The target is a DUF6415 family natural product biosynthesis protein from Streptomyces.

Target sequence: MDWKQVYRSLDRLLGEDDHPQPTHIDHDAAEELAQRFRGAVMQLVHRGLRDDADRDPEAARLIALARELRDEELPSGAQQALGLLRRLGAVTVELVDRLESMGIIEGVSKC

Starting nanobody, numbered sequentially rather than by an antibody scheme: QVQLVESGGGLVQPGRSLRLSCAASGYKIRYRPMAWYRQAPGKQRELVASITVLRYTNYADSVKGRFTISRDNGKNTVYLQMNSLKPEDTAVYYCNVSNQGYWGQGTQVTVSS

Predicted structure:
Amino acid sequence: MDWKQVYRSLDRLLGEDDHPQPTHIDHDAAEELAQRFRGAVMQLVHRGLRDDADRDPEAARLIALARELRDEELPSGAQQALGLLRRLGAVTVELVDRLESMGIIEGVSKC
Amino acid sequence: QVQLVESGGGLVQPGRSLRLSCAASGYKIRYRPMAWYRQAPGKQRELVASITVLRYTNYADSVKGRFTISRDNGKNTVYLQMNSLKPEDTAVYYCNVSNQGYWGQGTQVTVSS
């Protein structure tokens, strides 16, 4: 999987430092992002557990949180959907970073 | 190669202020939680402040109300505004990426009369 797409997907949900974050998301765009993050989480958790990443306390914490957020239904309200997507996207990137630092995945440190 | 470079330390009198900077290169802090730690002579390194991707902050009890962590993702830089400095704040201050083991070289802060 091209893990750089996870960072680009999160980028769509974040505002600039001196601009407000987006307050609206189209339902189809929200579903697309949710599916992308959930698919990434599924692969990251599988890869991490295969290589015993959960022996590391931080990786274990991130795996648990990623599974929890992956399994939440996308809320129908735009603000609530953005909130879930931002939390899910952030934990997905954190897990990518942690697994790369552990040598389990490669190719993302410069994102 | 990922590098973190702290700056802004110095010798100041009690009650004064300093602003520390941590300039990152080799990756974008925009996508990462960032933190400041400090280590005084003969003591263990301790968390001072942290800031998430979504800008939620957390502070050690000893610095709450006096220190403020912030991030400027456009400049790829994290800051620590330190007000009302006390001699007990004397330490080497380190910037860190919380989910990877990258550390800066540290910057010395000395608070003394």

Every structure and binding effect described here is predicted by computer, not measured at the bench.

What happens if the nanobody takes Lys28 to Arg and Tyr31 to Lys? Lys28 forms a backbone hydrogen bond with the target's Cys111, while Tyr31 lies against its Tyr7, Asp11 and Cys111 and hydrogen-bonds to Asp11.

Prediction: Computed binding goes down sharply, and the starting design remains the baseline. No reliable pose emerges. A flexible, charged lysine may be a poor substitute for the ring, though either mutation could be responsible.

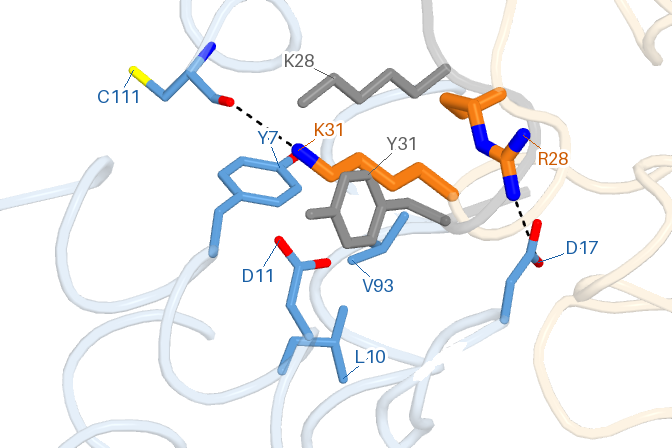
Tyr31 to Lys and Lys28 to Arg near the target's Tyr7, Asp11 and Cys111, with old side chains gray, new ones orange and target residues blue. Each close-up shows one of several predicted models, with close polar atoms joined by dashes; the text follows the consensus of the predictions, so the two can differ.

What about Val53 to Ile, Arg55 to Asn and Gln100 to Thr? On the target, Val53 touches Leu14, Arg55 forms a salt bridge with Asp17, and Gln100 hydrogen-bonds to the backbone of Asp97.

Prediction: Computed binding goes up, and this becomes the baseline. Ile53 rests on the target's Ala90 and Glu94, Asn55 has no lasting partner, and Thr100 only grazes the target's Arg98. The binder's Arg30 now pairs with Asp17, its Asp72 no longer crowds that like charge, and its Leu54 gains Arg87 and Ala90. Better packing and charge pairing may explain the gain.

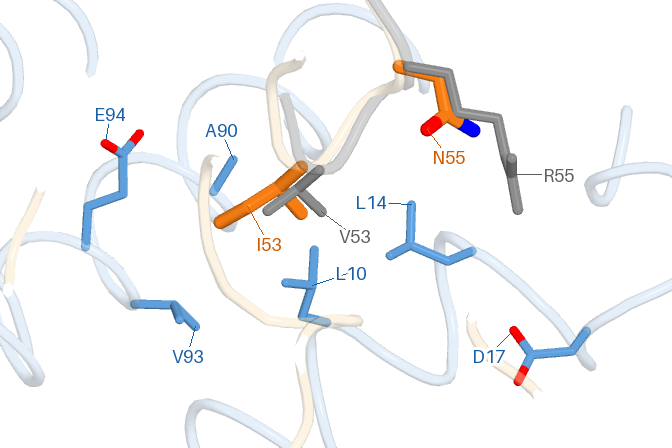
Val53 to Ile and Arg55 to Asn, with the target's Leu14, Asp17, Ala90 and Glu94.

How does the binder fare with Tyr27 to Arg and Asn99 to Gln? Tyr27, in CDR1, now only brushes the target's Ser109 and Cys111. Asn99, in CDR3, hydrogen-bonds to its Glu94 and, through the backbone, its Arg98.

Prediction: The pair is predicted to stabilize the complex and joins the baseline. Arg27 forms a salt bridge with the target's Glu100, while Gln99 keeps only the bond to Arg98. Turning an underused position into a charge pair is the likelier benefit.

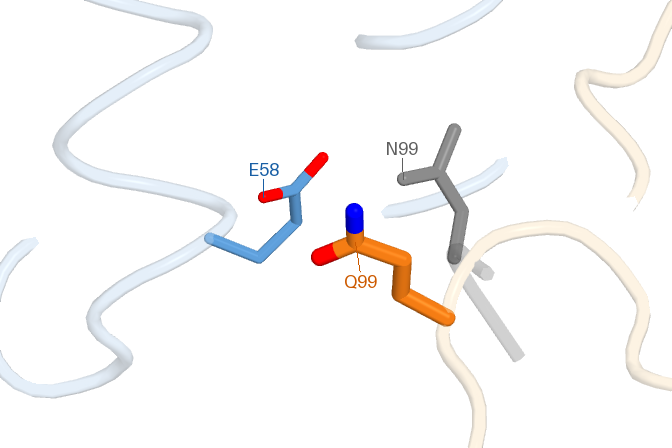
Asn99 to Gln near the target's Glu58, with the old binder laid onto the new pose.

What follows from Tyr31 to Phe and Ser98 to Glu? Tyr31 sits among the target's Tyr7, Asp11, Val93 and Cys111, hydrogen-bonding to Asp11. The binder's Ser98 hydrogen-bonds to the target's Asp97.

Prediction: Computed binding goes down, so the baseline stands. Phe31 still nestles against the target but lacks the hydroxyl that bonds to Asp11, and Glu98 finds no stable partner. Both losses plausibly matter, and an acid is an unlikely match for Asp97.

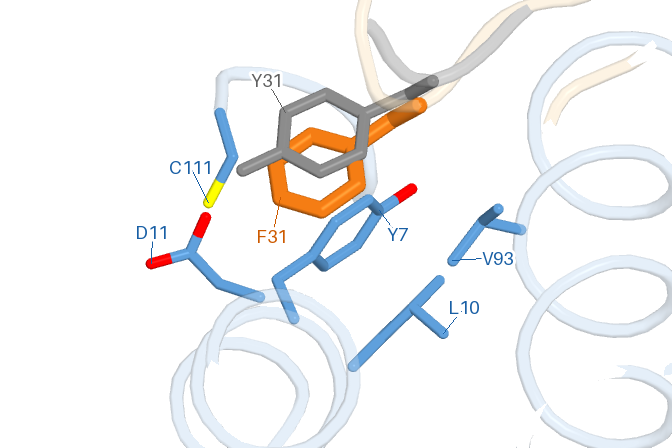
Tyr31 to Phe among the target's Tyr7, Leu10, Asp11, Val93 and Cys111.

Where do Arg27 to Tyr, Lys28 to Arg and Arg32 to Lys lead? Arg27 pairs with the target's Glu100 and Lys28 holds its Cys111. Arg32 forms a salt bridge with its Asp97 and hydrogen-bonds to the Cys111 backbone.

Prediction: The set is predicted to destabilize the complex greatly and is dropped. Tyr27 makes no lasting contact, Arg28 turns to the target's Asp17, and Lys32 keeps only Asp97. Letting go of Glu100 and Cys111 probably outweighs the new salt bridge.

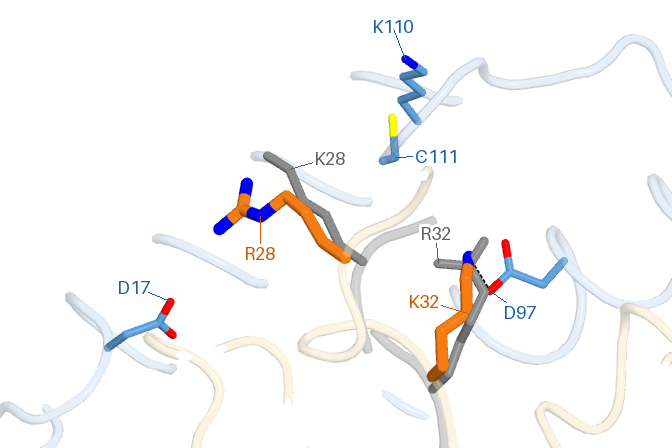
Lys28 to Arg and Arg32 to Lys, with the target's Asp17, Asp97 and Cys111.

What do Arg30 to Leu and Leu54 to Gly do? Arg30 pairs with the target's Asp11 and Asp17, leans on Leu14 and hydrogen-bonds to the Gly15 backbone. Leu54, in CDR2, covers the target's Arg86, Arg87 and Ala90.

Prediction: Computed binding goes down steeply, leaving the baseline unchanged. The model cannot place the binder with confidence. Leucine cannot pair with acids and glycine has no side chain to bury, so both are suspects.

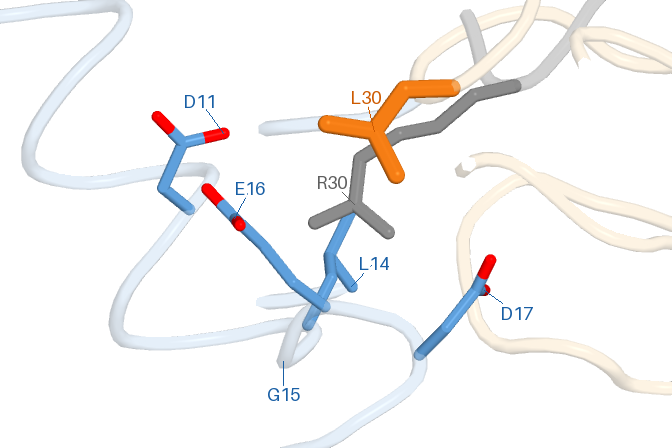
Arg30 to Leu beside the target's Asp11, Leu14, Gly15 and Asp17.

And Arg32 to His, Pro33 to Asn and Gln99 to Lys? On the target, Arg32 links Asp97 and Cys111, Pro33 rests against Glu94, and Gln99 bonds through its backbone to Arg98.

Prediction: Strong destabilization is predicted, and none is kept. The pose shifts. His32 and Asn33 hydrogen-bond to Asp97 and Glu94 respectively, and Lys99 pairs with the target's Glu58 but approaches its like-charged Arg61. These contacts apparently cannot repay the lost Asp97 salt bridge and the loosened hold on Cys111.

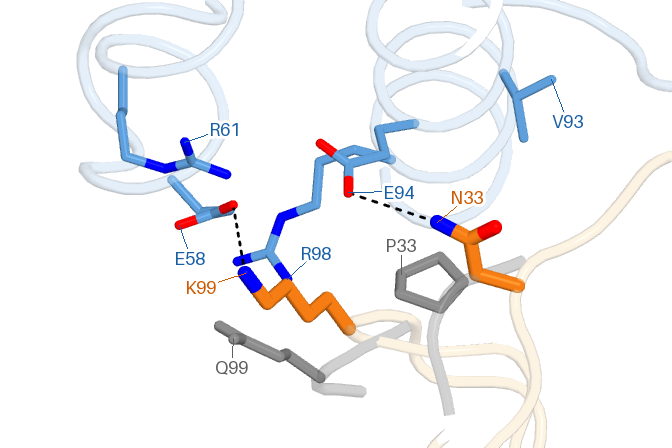
Gln99 to Lys and Pro33 to Asn, with the target's Glu58, Arg61, Glu94 and Arg98.

What comes of Arg27 to Tyr, Arg32 to Lys and Ser98 to Arg? Arg27 engages the target's Glu100, Arg32 its Asp97 and Cys111, and Ser98 its Asp97.

Prediction: Computed binding goes far down, and the baseline holds. Lys32 retains the Asp97 salt bridge, but Tyr27 merely skims Cys111 and the binder's Arg98 hardly reaches the target's Glu58. Lys28 also releases Cys111, suggesting that CDR1 has lost its grip on the target's tail.

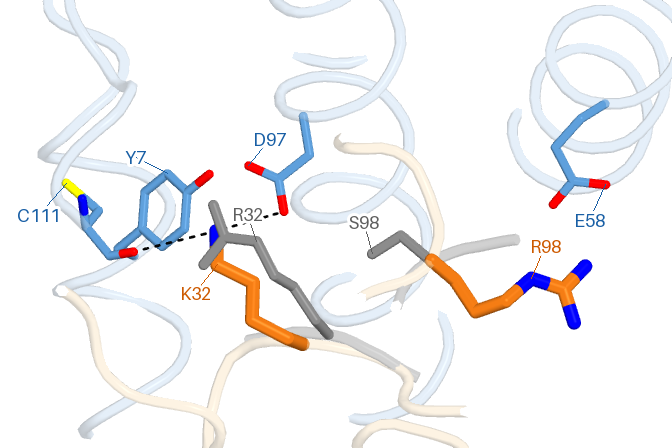
Arg32 to Lys and Ser98 to Arg, with the target's Glu58, Asp97 and Cys111.

How about Arg27 to Ser, Tyr31 to Ala and Leu54 to Asn? On the target, Arg27 meets Glu100, Tyr31 fills the patch around Tyr7 and Asp11, and Leu54 lies over Arg86, Arg87 and Ala90.

Prediction: These are predicted to destabilize the complex severely and are discarded. No trustworthy pose is found. A charge, a ring and a hydrophobic side chain vanish together, so the blame cannot be divided.

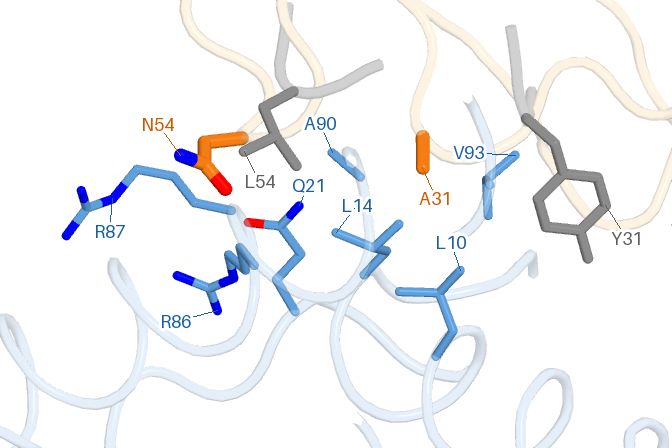
Tyr31 to Ala and Leu54 to Asn, with the target's Leu10, Arg86, Ala90 and Val93.

What if the mutations are Tyr31 to Met and Pro33 to Ser? Tyr31 spans the target's Tyr7, Asp11, Val93 and Cys111, and Pro33 touches its Glu94.

Prediction: Computed binding goes down heavily, and the baseline stays. Met31 touches the target's Tyr7, Leu10 and Asp11 without a hydrogen bond, while Ser33 bonds to Glu94. Arg27 and Lys28 lose their partners, perhaps because the ring and the rigid proline help shape the loop.

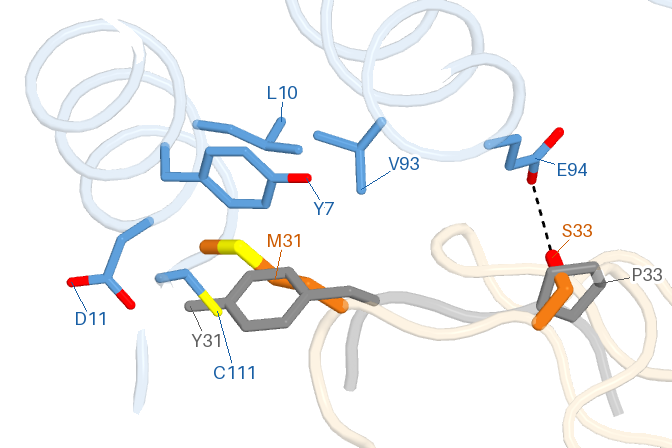
Tyr31 to Met and Pro33 to Ser near the target's Tyr7, Asp11 and Glu94.

How do Arg30 to Thr and Tyr31 to Phe play out? Arg30 bridges the target's Asp11 and Asp17, and Tyr31 hydrogen-bonds to that same Asp11.

Prediction: A large destabilization is predicted, so neither is adopted. The binder's placement becomes uncertain. Phe31 allowed a pose earlier, which points to the loss of Arg30, or to abandoning Asp11 from both positions at once.

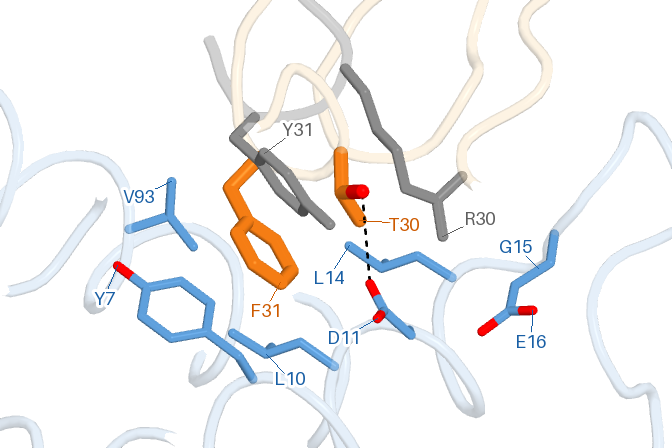
Tyr31 to Phe and Arg30 to Thr, with the target's Tyr7, Asp11 and Leu14.

What about Arg32 to Lys and Ser98 to Arg by themselves? Both original residues contact the target's Asp97, and Arg32 also reaches its Cys111 backbone.

Prediction: Down goes computed binding, by a wide margin, and the baseline remains. Lys32 again keeps Asp97 but misses Cys111, the binder's Arg98 lacks a steady partner, and Arg27 loses Glu100. Arginine's broad, branched tip may link neighbouring groups in a way lysine cannot, though position 98 could contribute too.

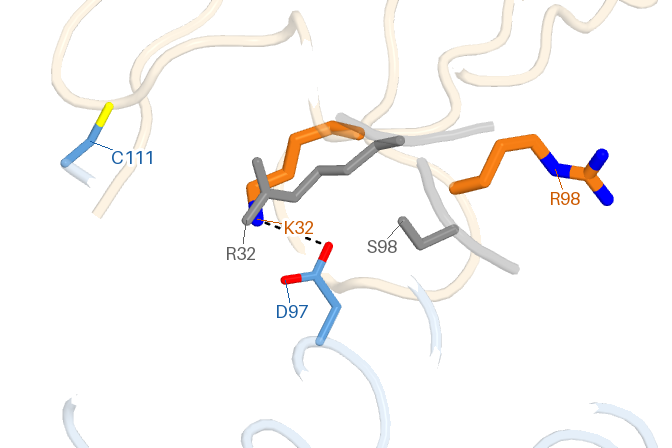
Arg32 to Lys and Ser98 to Arg beside the target's Asp97 and Cys111.

What is the effect of Tyr31 to Trp and Arg32 to Tyr? Both original residues touch the target's Cys111, with Tyr31 also bonding to its Asp11 and Arg32 to its Asp97.

Prediction: The pair is predicted to destabilize the complex markedly and is set aside. No dependable pose results. Tryptophan may be too bulky here, and tyrosine offers Asp97 no positive charge.

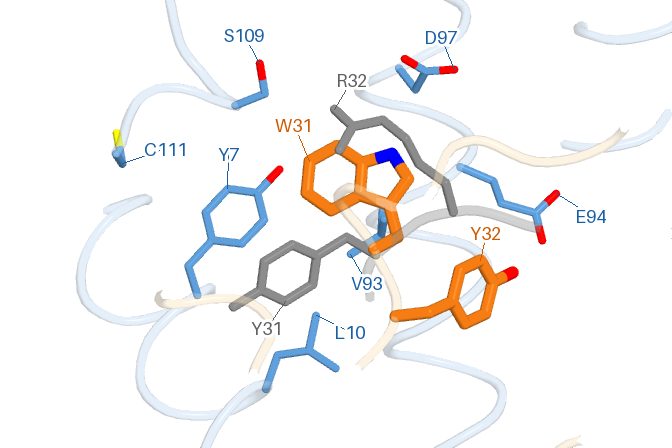
Tyr31 to Trp and Arg32 to Tyr, with the target's Tyr7, Val93, Asp97 and Cys111.

Where do Lys28 to His and Leu54 to Ser leave the design? Lys28 lies along the target's Cys111, backbone to backbone, and Leu54 against its Arg86, Arg87 and Ala90.

Prediction: Computed binding goes down a long way, and the baseline is retained. The pose is unresolved, so contacts offer no explanation, though serine would presumably cover less surface than leucine.

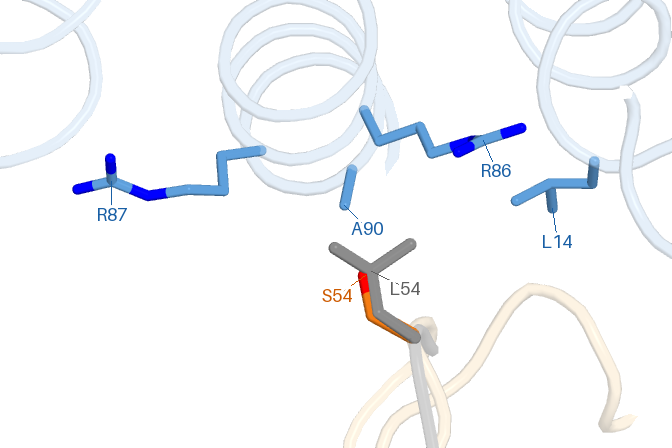
Leu54 to Ser near the target's Arg86, Arg87 and Ala90, with the variant laid onto the baseline pose.

What happens with Tyr31 to Arg and Leu54 to Val? Tyr31 contacts the target's Tyr7, Asp11, Val93 and Cys111, and Leu54 its Arg86, Arg87 and Ala90.

Prediction: The complex is predicted to be much less stable, and both are rejected. There is no convincing pose. As with lysine, a positive charge seems not to replace the ring despite the nearby Asp11, and valine's shorter reach may add to the cost.

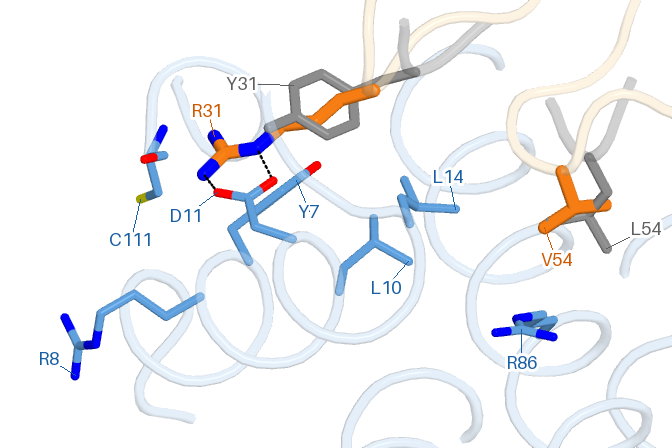
Tyr31 to Arg and Leu54 to Val, with the target's Tyr7, Asp11, Leu14 and Arg86.

How do Arg27 to Tyr, Lys28 to Ser and Leu54 to Asp fare? On the target, Arg27 pairs with Glu100, Lys28 holds Cys111, and Leu54 covers Arg86, Arg87 and Ala90.

Prediction: Computed binding goes down, and the baseline carries on. In a shifted pose, Tyr27 only brushes the target's tail, and Asp54 touches Arg86 without forming a salt bridge. Ser28 preserves the backbone bond to Cys111, which may limit the damage.

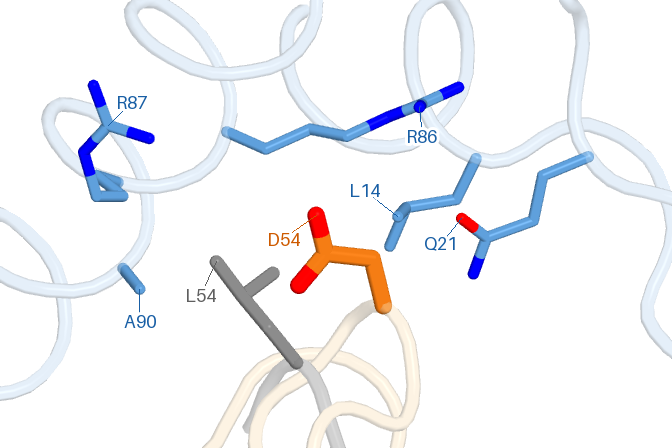
Leu54 to Asp beside the target's Arg86, Arg87 and Ala90.

What do Tyr31 to Leu and Ser98 to Gly bring? The old side chains hydrogen-bond to the target's Asp11 and Asp97, respectively.

Prediction: They are predicted to destabilize the complex substantially and are not kept. Leu31 touches only the target's Tyr7 and Leu10, Gly98 has no lasting contact, and Arg27 and Lys28 disengage. Hydrophobic bulk alone seems insufficient at position 31.

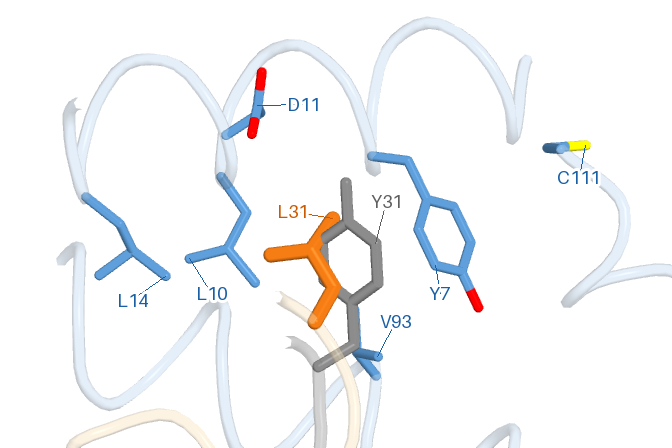
Tyr31 to Leu among the target's Tyr7, Leu10, Asp11 and Val93.

And what of Arg27 to Lys and Arg30 to Thr? Arg27 forms a salt bridge with the target's Glu100, as Arg30 does with its Asp11 and Asp17.

Prediction: Computed binding goes down sharply, so the baseline is unchanged. Lys27 scarcely meets Glu100, and Thr30 only grazes the target's Asp11, Leu14 and Glu16. The missing salt bridges are the likely cause.

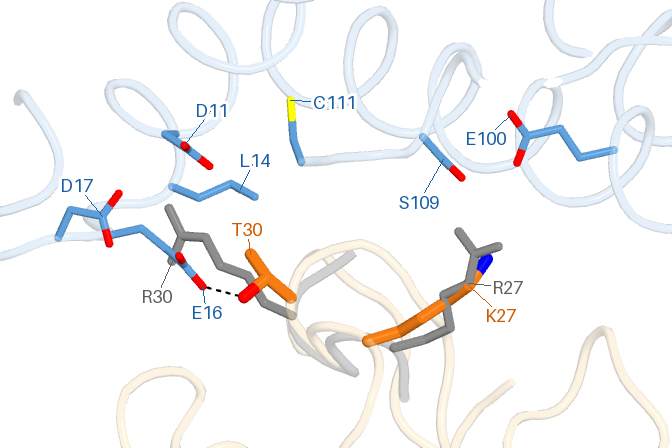
Arg30 to Thr and Arg27 to Lys, with the target's Asp11, Asp17 and Glu100.

The best design overall comes from the third round and carries Tyr27 to Arg, Val53 to Ile, Arg55 to Asn, Asn99 to Gln and Gln100 to Thr. Its computed binding is far above the start's, and its interface is modelled with confidence.

Final sequence: QVQLVESGGGLVQPGRSLRLSCAASGRKIRYRPMAWYRQAPGKQRELVASITILNYTNYADSVKGRFTISRDNGKNTVYLQMNSLKPEDTAVYYCNVSQTGYWGQGTQVTVSS

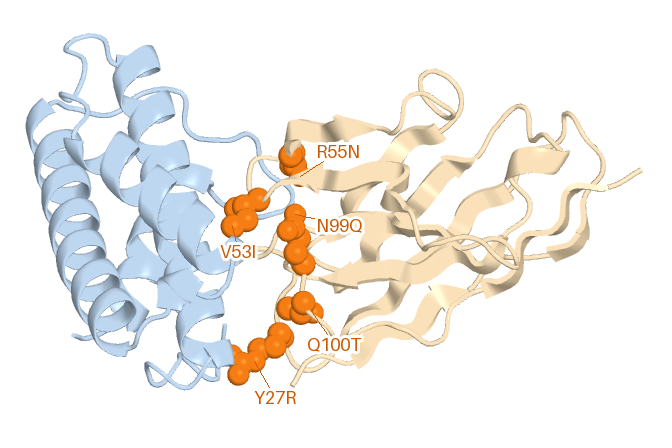
The whole final complex, target pale blue and binder pale orange, with side chains that differ from the start as orange spheres.

So what does this target want? The predictions favor a CDR1 that answers its acids with arginines: Arg27 for Glu100, Arg30 for Asp11 and Asp17, and Arg32 for Asp97 and the Cys111 backbone. They favor Tyr31, with both ring and hydroxyl, in the patch around the target's Tyr7, Asp11 and Val93, and Lys28 lying backbone to backbone with Cys111. The binder's Pro33, Ile53 and Leu54 supply nonpolar contact along the target helix from Arg86 to Glu94, and its small, polar Ser98 bonds to Asp97.

They disfavor swapping those arginines even for lysine, replacing Tyr31, shrinking Leu54, putting a charge at binder position 98, or loosening the hold on Cys111. Since every round combines mutations, each preference for a single position remains an inference.